# An antibody on the helix and loops of a cystatin-like domain

## The target, its site and the starting antibody

Our target was a cystatin domain-containing protein from Rhododendron, and the sequence shown may be one domain of it. Cystatins are best known as inhibitors of cysteine proteases.

Target sequence: MQGFDVGDIPGYVFVPVRPFVLYCRESLERIEGYAKFALDDYNKRNNTTYQIVKALKANVDVRTYYITFQVKDMAGSGSGSPTLNFQAKVETFQGQETVLFVAPEP

The site centered on a helix carrying Arg25, Glu26, Glu29, Arg30, Gly33, Tyr34 and Phe37. Beside it lay loops with Arg18, Phe20, Val21, Tyr23, Cys24, Gln94 and Gly95, and strands with Val60, Tyr65 and Glu97. It is a mixed surface, with acids and bases alternating along the helix and aromatic and greasy patches close by.

The binder was an antibody Fv, written H: for the heavy chain and L: for the light chain, each numbered sequentially from its first residue.

Starting design, heavy then light chain: VH: QVQLQESGPGLVKPSQTLSLTCTVSAYTIGKYDVWNWIRQHPGKGLEWIGYILGSGSTYYNPSLKSRVTISRDTSKNQFSLKLSSVTAADTAVYYCARFEPPIETLSWGQGTTLTVSS VL: DIQMTQSPSSLSASVGDRVTITCRASQNIYNVLAWYQQKPGKVPKPLIYSASSLQSGVPSRFSGSGSGTDFTLTISSLQPEDVATYFCHQSYSDTRTFGAGTKLELK

Structure prediction before any mutation:
């Protein structure tokens, strides 16, 4: 999926989509919030009960975030549920979030 | 466009706690916006004090952390700074500022001067 | 903490001159750097975000460049109203830090 895998970026060359840092608390809380927003949309549309476990990586292009995150399915027994990865594309504009794409990672 | 206005006492005695409030208008405090306090000592540069997220999560400048509390009151669309045990070294202009995540810049308030004097 | 080393601390230039101000980060901050202008007695005003993107309403004579650790603010042709102190600011880490500032004066 475009924008989710950008690889290493040389120090003097920039591409439109670039890594978004997840190790500071502010950006991590924001990125996991956007992932949860997208996941809630997915759950509603698909009648599922996934919950976010953690953000794995994110990339940004101006206003668009490309987020890979781990989820678990709460629909069965709670303890020991397997995890899987999701990808979401979330646009932010004038304080509004829009889910452009959300699905399990292939 | 967001508008930010600081308010506070102007003058505080040494060892007291300064308390400042930032009133936000033309914009409702959002969950993921970053709300900052920043100060500028007379004739000097800018020092970041800390932030609060709309969610209530805080992070403070390690050099001030033991004396700083930042809080928010979403019903009043406000966030606040308390700085305890002030000394003359805390005399500065205090700004509140919104950090706008996709653009990654600050929108600054008007600034309020706080003087610590006996 | 990420130190932002800004140079020069002050400079004087004539109207029409090309002015260059630099900022160096103590570690890689990618492009998570902004430039601010502060005129005497006024609040800081954003000029550049994401190292090189011009803030809305800022004259095109202002430009920013750089990535990683080395960043530059350029004024292509200095105007009298550009007399100010200029600051860089990183928001890559939770602990935000500013450069010490560059005071720009007219000759």
């Amino acid at each position: 999926m475009q924008g989710f895998d950008v690889g290493d970026i040389p120090g003097y060359v920039f591409v439109p989509v670039r890594p978004f840092v997840l190790y500071c608390r502010e950006s991590l809380e924001r990125i996991e919030g956007y992932a949860k927003f997208a996941l809630d949309d997915y759950n509603k549309r698909n009648n599922t009960t996934y919950q976010i476990v953690k953000a794995l990586k994110a990339n940004v292009d101006v206003r668009t975030y490309y987020i890979t995150f781990q989820v678990k399915d709460m629909a069965g027994s709670g303890s020991g549920s397997p995890t899987l990865n999701f990808q979401a594309k979330v646009e932010t504009f004038q304080g509004q979030e829009t889910v452009l794409f959300v699905a399990p990672e292939p | 466009q967001v508008q930010l206005q600081e308010s506070g006492p102007g003058l505080v005695k040494p060892s007291q706690t300064l308390s400042l409030t930032c009133t936000v208008s033309a914009y409702t405090i959002g969950k993921y916006d970053v709300w900052n306090w920043i100060r500028q000592h007379p004739g000097k540069g800018l020092e970041w004090i800390g932030y609060i997220l709309g969610s209530g999560s805080t992070y403070y400048n390690p050099s001030l952390k033991s004396r700083v509390t930042i809080s928010r009151d979403t019903s009043k669309n406000q966030f606040s700074l308390k700085l305890s045990s002030v000394t003359a070294a805390d005399t500065a202009v205090y700004y509140c500022a919104r950090f706008e995540p996709p653009i990654e810049t600050l929108s600054w308030g008007q600034g309020t001067t706080l003087t610590v004097s006996s | 903490d990420i130190q932002m080393t800004q140079s020069p601390s002050s400079l004087s230039a004539s109207v029409g001159d090309r002015v260059t101000i630099t900022c160096r980060a103590s570690q890689n901050i990618y492009n998570v750097l902004a430039w601010y202008q502060q005129k005497p007695g006024k609040v800081p005003k954003p000029l550049i975000y994401s190292a090189s993107s011009l803030q809305s309403g800022v004259p095109s004579r202002f430009s920013g460049s750089g990535s990683g650790t080395d960043f530059t603010l350029t004024i292509s042709s200095l105007q009298p109203e550009d007399v100010a102190t200029y600051f860089c600011h990183q928001s890559y880490s939770d602990t935000r830090t500013f450069g010490a500032g560059t005071k720009l004066e007219l000759k």

In the starting pose, H:Tyr32 lay against Arg30, Gly33 and Tyr34, while H:Leu53 touched Glu26 and Glu29. H:Ser55 and H:Ser57 hydrogen-bonded to Glu29, and L:Arg96 made a salt bridge with Glu26.

Every structure and every effect on binding described here was computed, by scoring the interfaces of predicted models; nothing was measured. Each design was compared with the baseline, meaning the best design up to that point.

## CDR-H2 on the helix, CDR-L1 by the loop

The first design carried H:L53F/L:V32R, and with both introduced the predicted verdict for binding was improvement. Both replacements joined the baseline. In CDR-H2, H:Phe53 kept the contacts with Glu26 and Glu29 and extended to Arg30. In CDR-L1, L:Val32 had made no lasting contact, whereas L:Arg32 rested against Val21. Some contacts went, including the hydrogen bond from H:Ser55 to Glu29. The larger aromatic side chain at H:53 probably offered the helix more surface, though the pair was not separated.

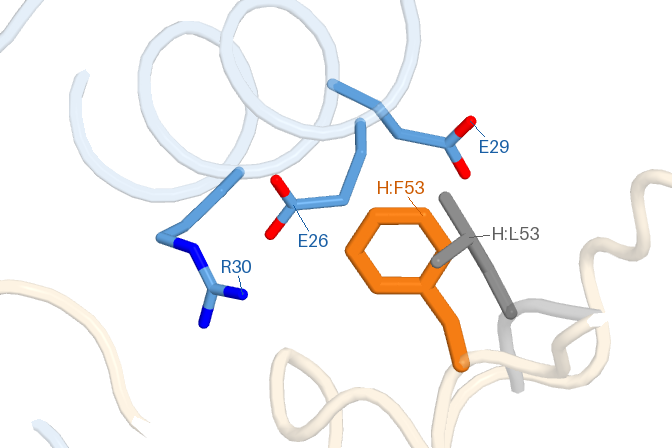
Close-up of H:L53F near the target's Glu26, Glu29 and Arg30, with the old side chain gray, the new one orange and the target's residues blue. In every panel, a dashed line is a polar contact in that particular model; some don't hold up in repeat predictions, and the text doesn't count them.

The second design combined H:V34P/H:F53L/L:Y30D, and the modelled interaction between the target and this variant suffered. The baseline stayed put. H:Leu53 held on to Glu26 but gave up Glu29 and Arg30. H:Pro34, in CDR-H1, touched Glu26 just as valine had. L:Asp30 kept its contact with Tyr23 and added a hydrogen bond. H:Asp33 gained a salt bridge with Arg30, but H:Tyr51 lost its hydrogen bond to the backbone of Glu26. The smaller leucine may have cost useful surface, but three replacements came together.

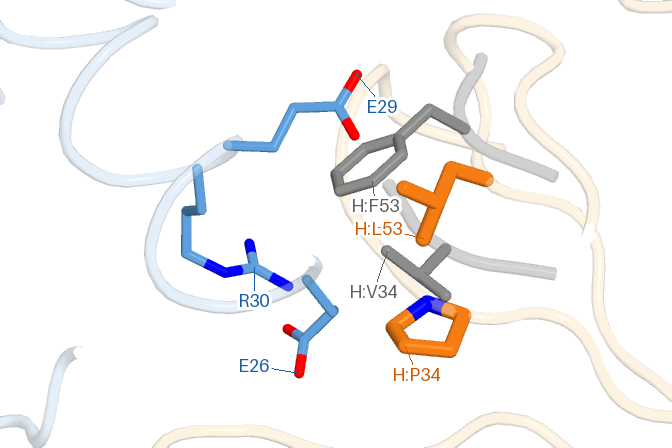
Close-up of H:F53L and H:V34P near the target's Glu26, Glu29 and Arg30.

## Around Glu29 and the Val60 strand

Given H:S57R/H:P102W, the model expected diminished binding, and neither replacement was kept. At H:57, in CDR-H2, serine's hydrogen bond to Glu29 became arginine's salt bridge with the same residue. At H:102, in CDR-H3, proline had touched Val60; tryptophan also covered Asp61 and Val62, and its backbone hydrogen-bonded to Arg18. Both positions gained contact, yet H:Tyr51 lost its hydrogen bond to the backbone of Glu26, and L:Tyr30 came away from Tyr23. Perhaps the bulkier side chains cost more elsewhere than they earned locally.

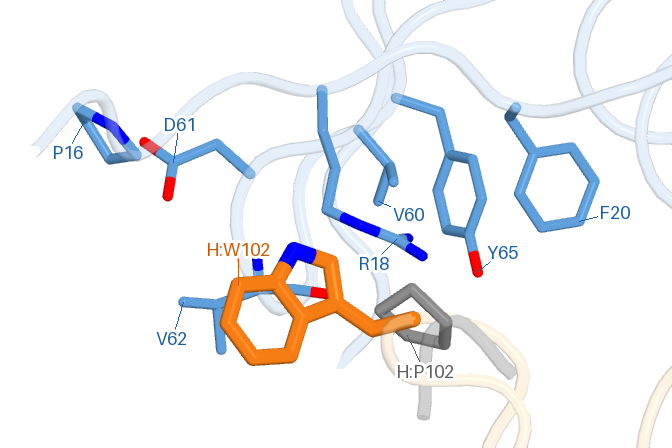
Close-up of H:P102W near the target's Pro16, Arg18, Phe20, Val60, Asp61, Val62 and Tyr65.

## CDR-H1 over Glu26, CDR-L1 over Tyr23

The interaction made by the H:V34P/L:Y30E variant was predicted to gain strength over the running best, so both replacements were carried forward. H:Pro34 again kept valine's contact with Glu26. L:Glu30 stayed against Tyr23, as tyrosine had, and added a hydrogen bond. L:Arg32 also hydrogen-bonded to Tyr23, H:Asp33 formed a salt bridge with Arg30, and the backbones of H:Thr28 and Gln94 became hydrogen-bonded. A polar, acidic side chain plausibly suits the hydroxyl of Tyr23. This design retained H:Phe53, unlike the earlier one with H:Pro34, but its light-chain acid differed too.

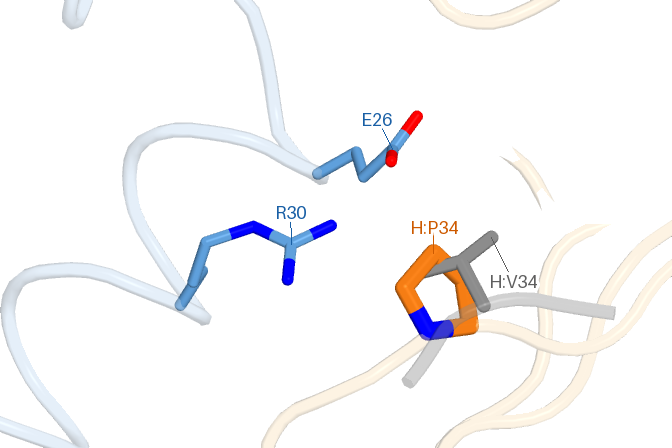
Close-up of H:V34P near the target's Glu26 and Arg30.

Record for H:G30S/H:P34V. Predicted outcome: large loss of affinity. The baseline was unchanged. H:Ser30 grazed Gly95 much as glycine had, and H:Val34 still met Glu26. Elsewhere the pose shifted: the salt bridge from H:Asp33 to Arg30 disappeared, as did the backbone pairing of H:Thr28 with Gln94. H:Pro102 picked up Arg63 and Tyr65. The contacts at the two changed positions do not explain so large a drop; the shifted pose may be part of it.

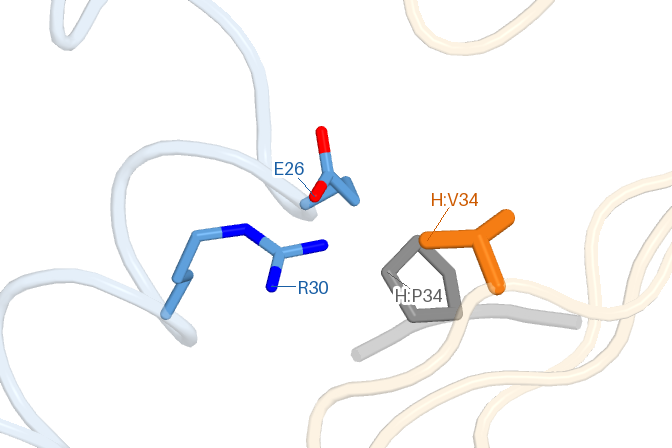
Close-up of H:P34V near the target's Glu26 and Arg30.

## Aromatic side chains at the edges and center

With H:Y27K/L:Y92L introduced, the predicted verdict for binding was impairment, and the baseline stood. In CDR-H1, H:Tyr27 had lain against Gln94 and Gly95 and hydrogen-bonded to the backbone of Gly95. H:Lys27 kept only a faint touch on Gln94. In CDR-L3, L:Leu92 still met Tyr23, as tyrosine had. Losing the aromatic ring at H:27 is a reasonable suspect, though the light-chain change came with it.

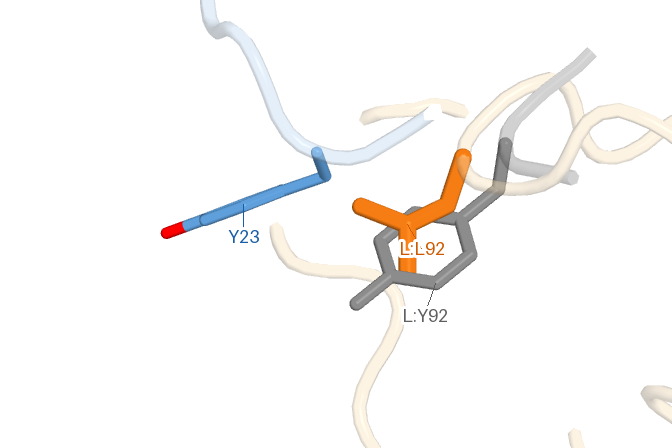
Close-up of L:Y92L near the target's Tyr23.

The modelled interaction between the target and the H:S55Y/H:Y59H variant suffered as well, so neither replacement was adopted. Both are CDR-H2 positions. H:Ser55 had only brushed Glu29; H:Tyr55 lay against it and hydrogen-bonded to it. H:His59 kept the contact with Arg25 and added a hydrogen bond. Against those gains, the backbone of H:Thr58 lost its hydrogen bond to Arg25, and L:Asp94 lost one to the backbone of Glu26. Histidine's smaller ring may cover Arg25 less well than tyrosine's.

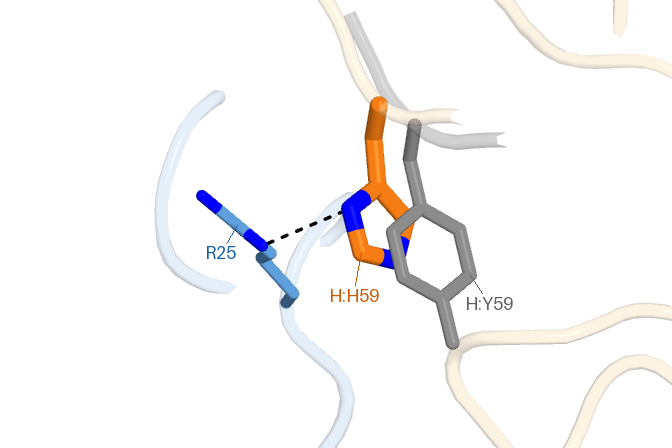
Close-up of H:Y59H near the target's Arg25.

Given H:Y32L/H:S57P, the model expected binding that was greatly diminished, and the baseline held. Before the change, H:Tyr32 sat among Gly33, Tyr34, Phe37 and Glu97, with its backbone hydrogen-bonded to Arg30. H:Ser57 hydrogen-bonded to Arg25 and Glu29. The variant's predicted pose was too uncertain to read new contacts from. Leucine is greasy but has no aromatic ring, and proline lacks serine's hydroxyl; either loss could matter.

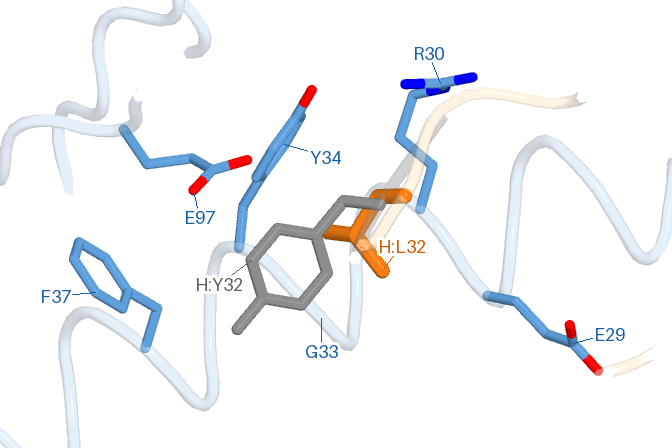
Close-up of H:Y32L near the target's Glu29, Arg30, Gly33, Tyr34, Phe37 and Glu97.

## Glu26, approached from both chains

The interaction made by the H:F99K/H:L106F/L:R96W variant was predicted to gain strength over the running best, and all three replacements entered the baseline. In CDR-H3, H:Lys99 hovered near Glu26 and Arg30, where phenylalanine had only grazed Glu26. H:106 met nothing on the target before or after. In CDR-L3, L:Trp96 gave up arginine's salt bridge with Glu26 but lay against the same residue. L:Asp94 gained a salt bridge with Arg25. A positive lysine near Glu26 may have helped offset the lost arginine.

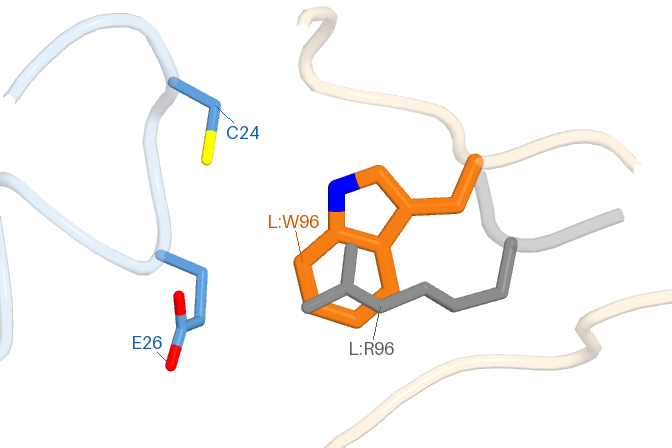
Close-up of L:R96W near the target's Cys24 and Glu26.

## The pocket around H:Tyr32

Record for H:Y32R/H:P101V/L:S93N. Predicted outcome: large loss of affinity. None was kept. H:Arg32 retained Gly33, Tyr34 and Glu97, let go of Phe37, and added a salt bridge with Glu97 and a hydrogen bond to the backbone of Gly33. H:Val101 stayed against Arg30 as proline had, and L:Asn93 remained at the fringe near Cys24. The new polar contacts evidently did not rescue the prediction; the missing aromatic ring is one plausible reason.

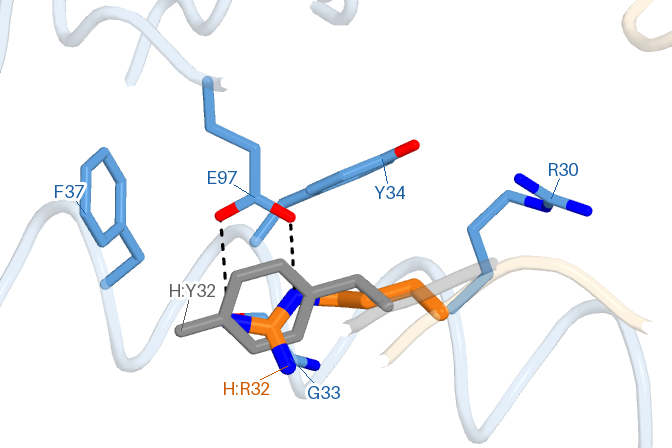
Close-up of H:Y32R near the target's Arg30, Gly33, Tyr34, Phe37 and Glu97.

With H:Y27K/H:Y32S/H:Y59V introduced, the predicted verdict for binding was severe impairment, leaving the baseline as it was. Three tyrosines went at once: H:Tyr27 from Gln94 and Gly95, H:Tyr32 from its group around Gly33 and Tyr34, and H:Tyr59 from Arg25. No reliable pose emerged, so the replacements' contacts cannot be described. Lysine, serine and valine all lack an aromatic ring, which probably left much of the surface poorly covered.

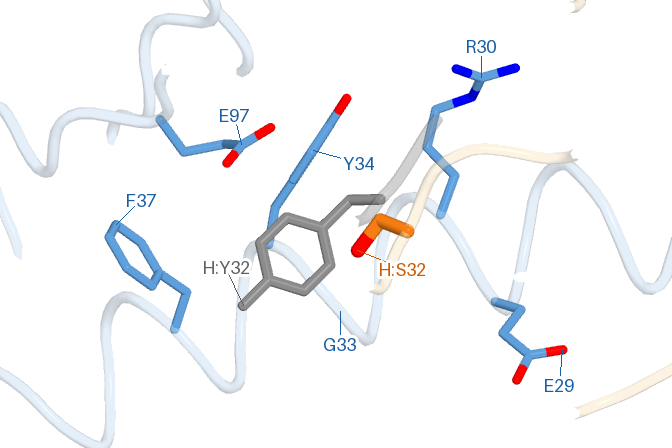
Close-up of H:Y32S near the target's Glu29, Arg30, Gly33, Tyr34, Phe37 and Glu97.

The modelled interaction between the target and the H:S55T/H:E100D/L:W96S variant benefited, and all three replacements were carried forward. H:Thr55 lost serine's light touch on Glu29, H:100 had no lasting contact either way, and L:Ser96 abandoned tryptophan's contact with Glu26. Meanwhile H:Lys31 settled against Glu97, its backbone hydrogen-bonding there. H:Tyr32 gained Glu29 but left Phe37 and Glu97, and the salt bridge from H:Asp33 to Arg30 was lost. These contacts do not clearly explain the gain.

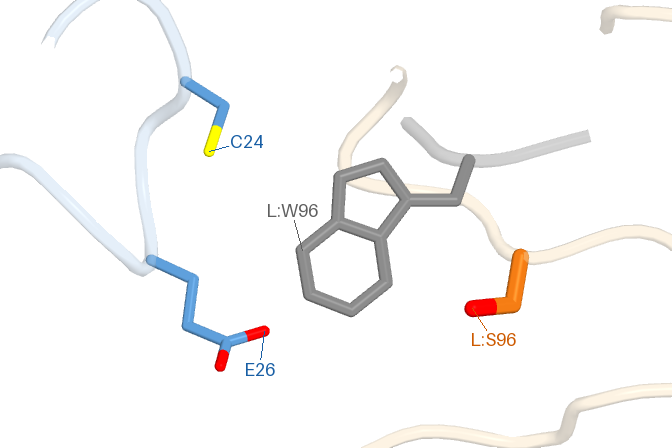
Close-up of L:W96S near the target's Cys24 and Glu26.

Given H:Y32E/H:Y59Q, the model expected binding that was far weaker, and the baseline remained. H:Tyr32 had been touching Glu29, Arg30, Gly33 and Tyr34, and H:Tyr59 had covered Arg25. The variant's pose could not be trusted. Glutamate removes the ring at H:32 and brings a negative charge toward Glu29, a likely handicap, while glutamine removes the ring at H:59.

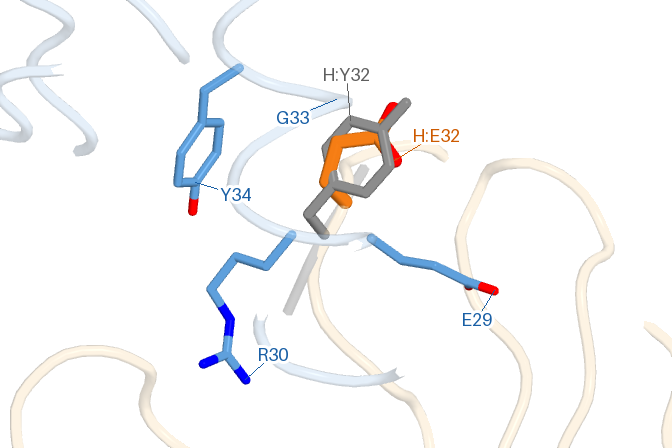
Close-up of H:Y32E near the target's Glu29, Arg30, Gly33 and Tyr34.

## Acids, small polar groups and a proline

The interaction made by the H:F53E/L:D94W variant was predicted to lose much of its strength against the running best, and both replacements were dropped. H:Phe53 had rested on Glu26 and Glu29. L:Asp94 had touched Cys24 and Arg25 and hydrogen-bonded to the backbones of Arg25 and Glu26, despite its like charge near Glu26. Again there was no dependable pose. A glutamate at H:53 would probably be repelled by the two target acids, but the share owed to L:Trp94 is unknown.

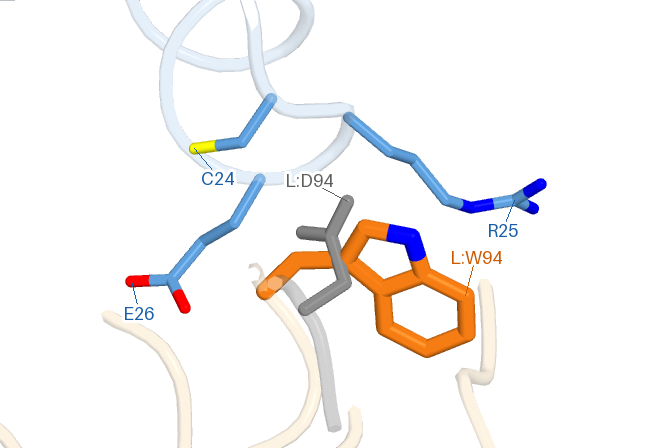
Close-up of L:D94W, the variant laid onto the earlier design's pose, near the target's Cys24, Arg25 and Glu26.

Record for H:S57E/H:P101S. Predicted outcome: loss of affinity. The baseline stayed unchanged. H:Ser57 had hydrogen-bonded to Glu29; H:Glu57 instead placed a like charge beside it. H:Pro101 had covered Phe20 and Arg30; H:Ser101 kept Arg30 and hydrogen-bonded to it and to Tyr65, but lost Phe20. Repulsion between H:Glu57 and Glu29 probably contributed.

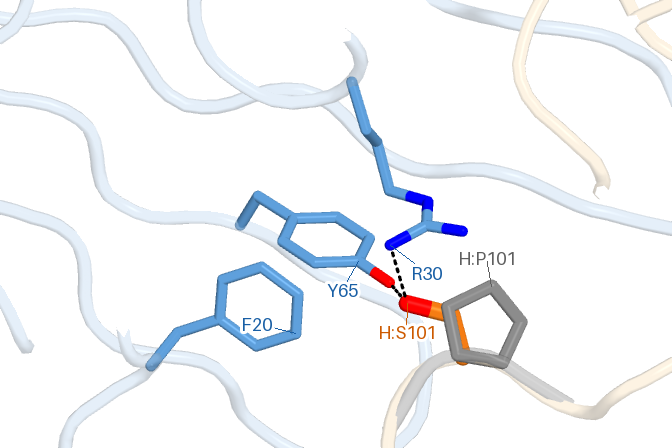
Close-up of H:P101S near the target's Phe20, Arg30 and Tyr65.

## The complete interface

The overall best was the design that introduced H:S55T/H:E100D/L:W96S on top of the earlier gains. It was predicted to bind far better than the starting antibody. In its final pose, H:Lys99 formed a salt bridge with Glu26.

Final design, heavy then light chain: VH: QVQLQESGPGLVKPSQTLSLTCTVSAYTIGKYDPWNWIRQHPGKGLEWIGYIFGTGSTYYNPSLKSRVTISRDTSKNQFSLKLSSVTAADTAVYYCARKDPPIETFSWGQGTTLTVSS VL: DIQMTQSPSSLSASVGDRVTITCRASQNIENRLAWYQQKPGKVPKPLIYSASSLQSGVPSRFSGSGSGTDFTLTISSLQPEDVATYFCHQSYSDTSTFGAGTKLELK

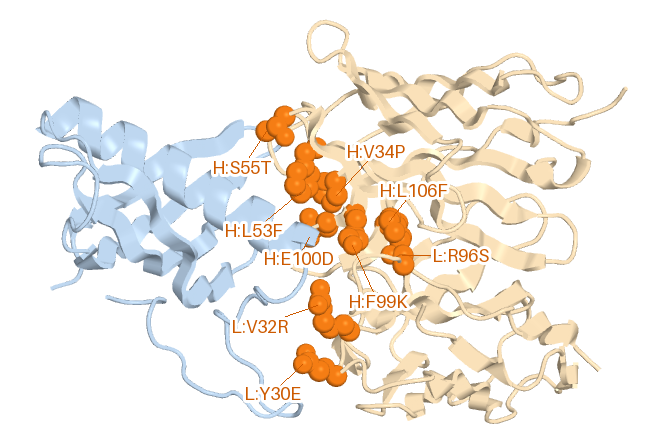
The whole final complex, with the target pale blue, the binder pale orange and the side chains that differ from the start shown as orange spheres.

## What this target wants from a binder

The predictions favor a tyrosine at H:32 most consistently. Leucine, arginine, serine and glutamate there all came with large predicted losses, and arginine's loss came despite a new salt bridge. Every one had company, but the shared feature is a missing aromatic ring.

Tyrosine also looks preferable at H:59, against Arg25, and at H:27, against Gln94 and Gly95. At H:53 the predictions favor phenylalanine over leucine, and glutamate is best avoided beside Glu26 and Glu29.

At H:57, keep the small, hydrogen-bonding serine facing Glu29. Arginine, proline and glutamate all appeared in weaker predicted designs, so an opposite charge alone was no remedy. Proline was favored at H:34 and retained at H:101, though neither was tested alone.

On the light chain, an acid at L:30 and an arginine at L:32 suit Tyr23, and L:Asp94 is worth keeping near Arg25. Position L:96 seems tolerant: arginine gave way to tryptophan and then serine in designs predicted to improve, always with other changes.

Above all, a new contact is not a guaranteed gain. Several designs added hydrogen bonds or salt bridges and were still predicted to bind less well, so check what the rest of the interface gives up.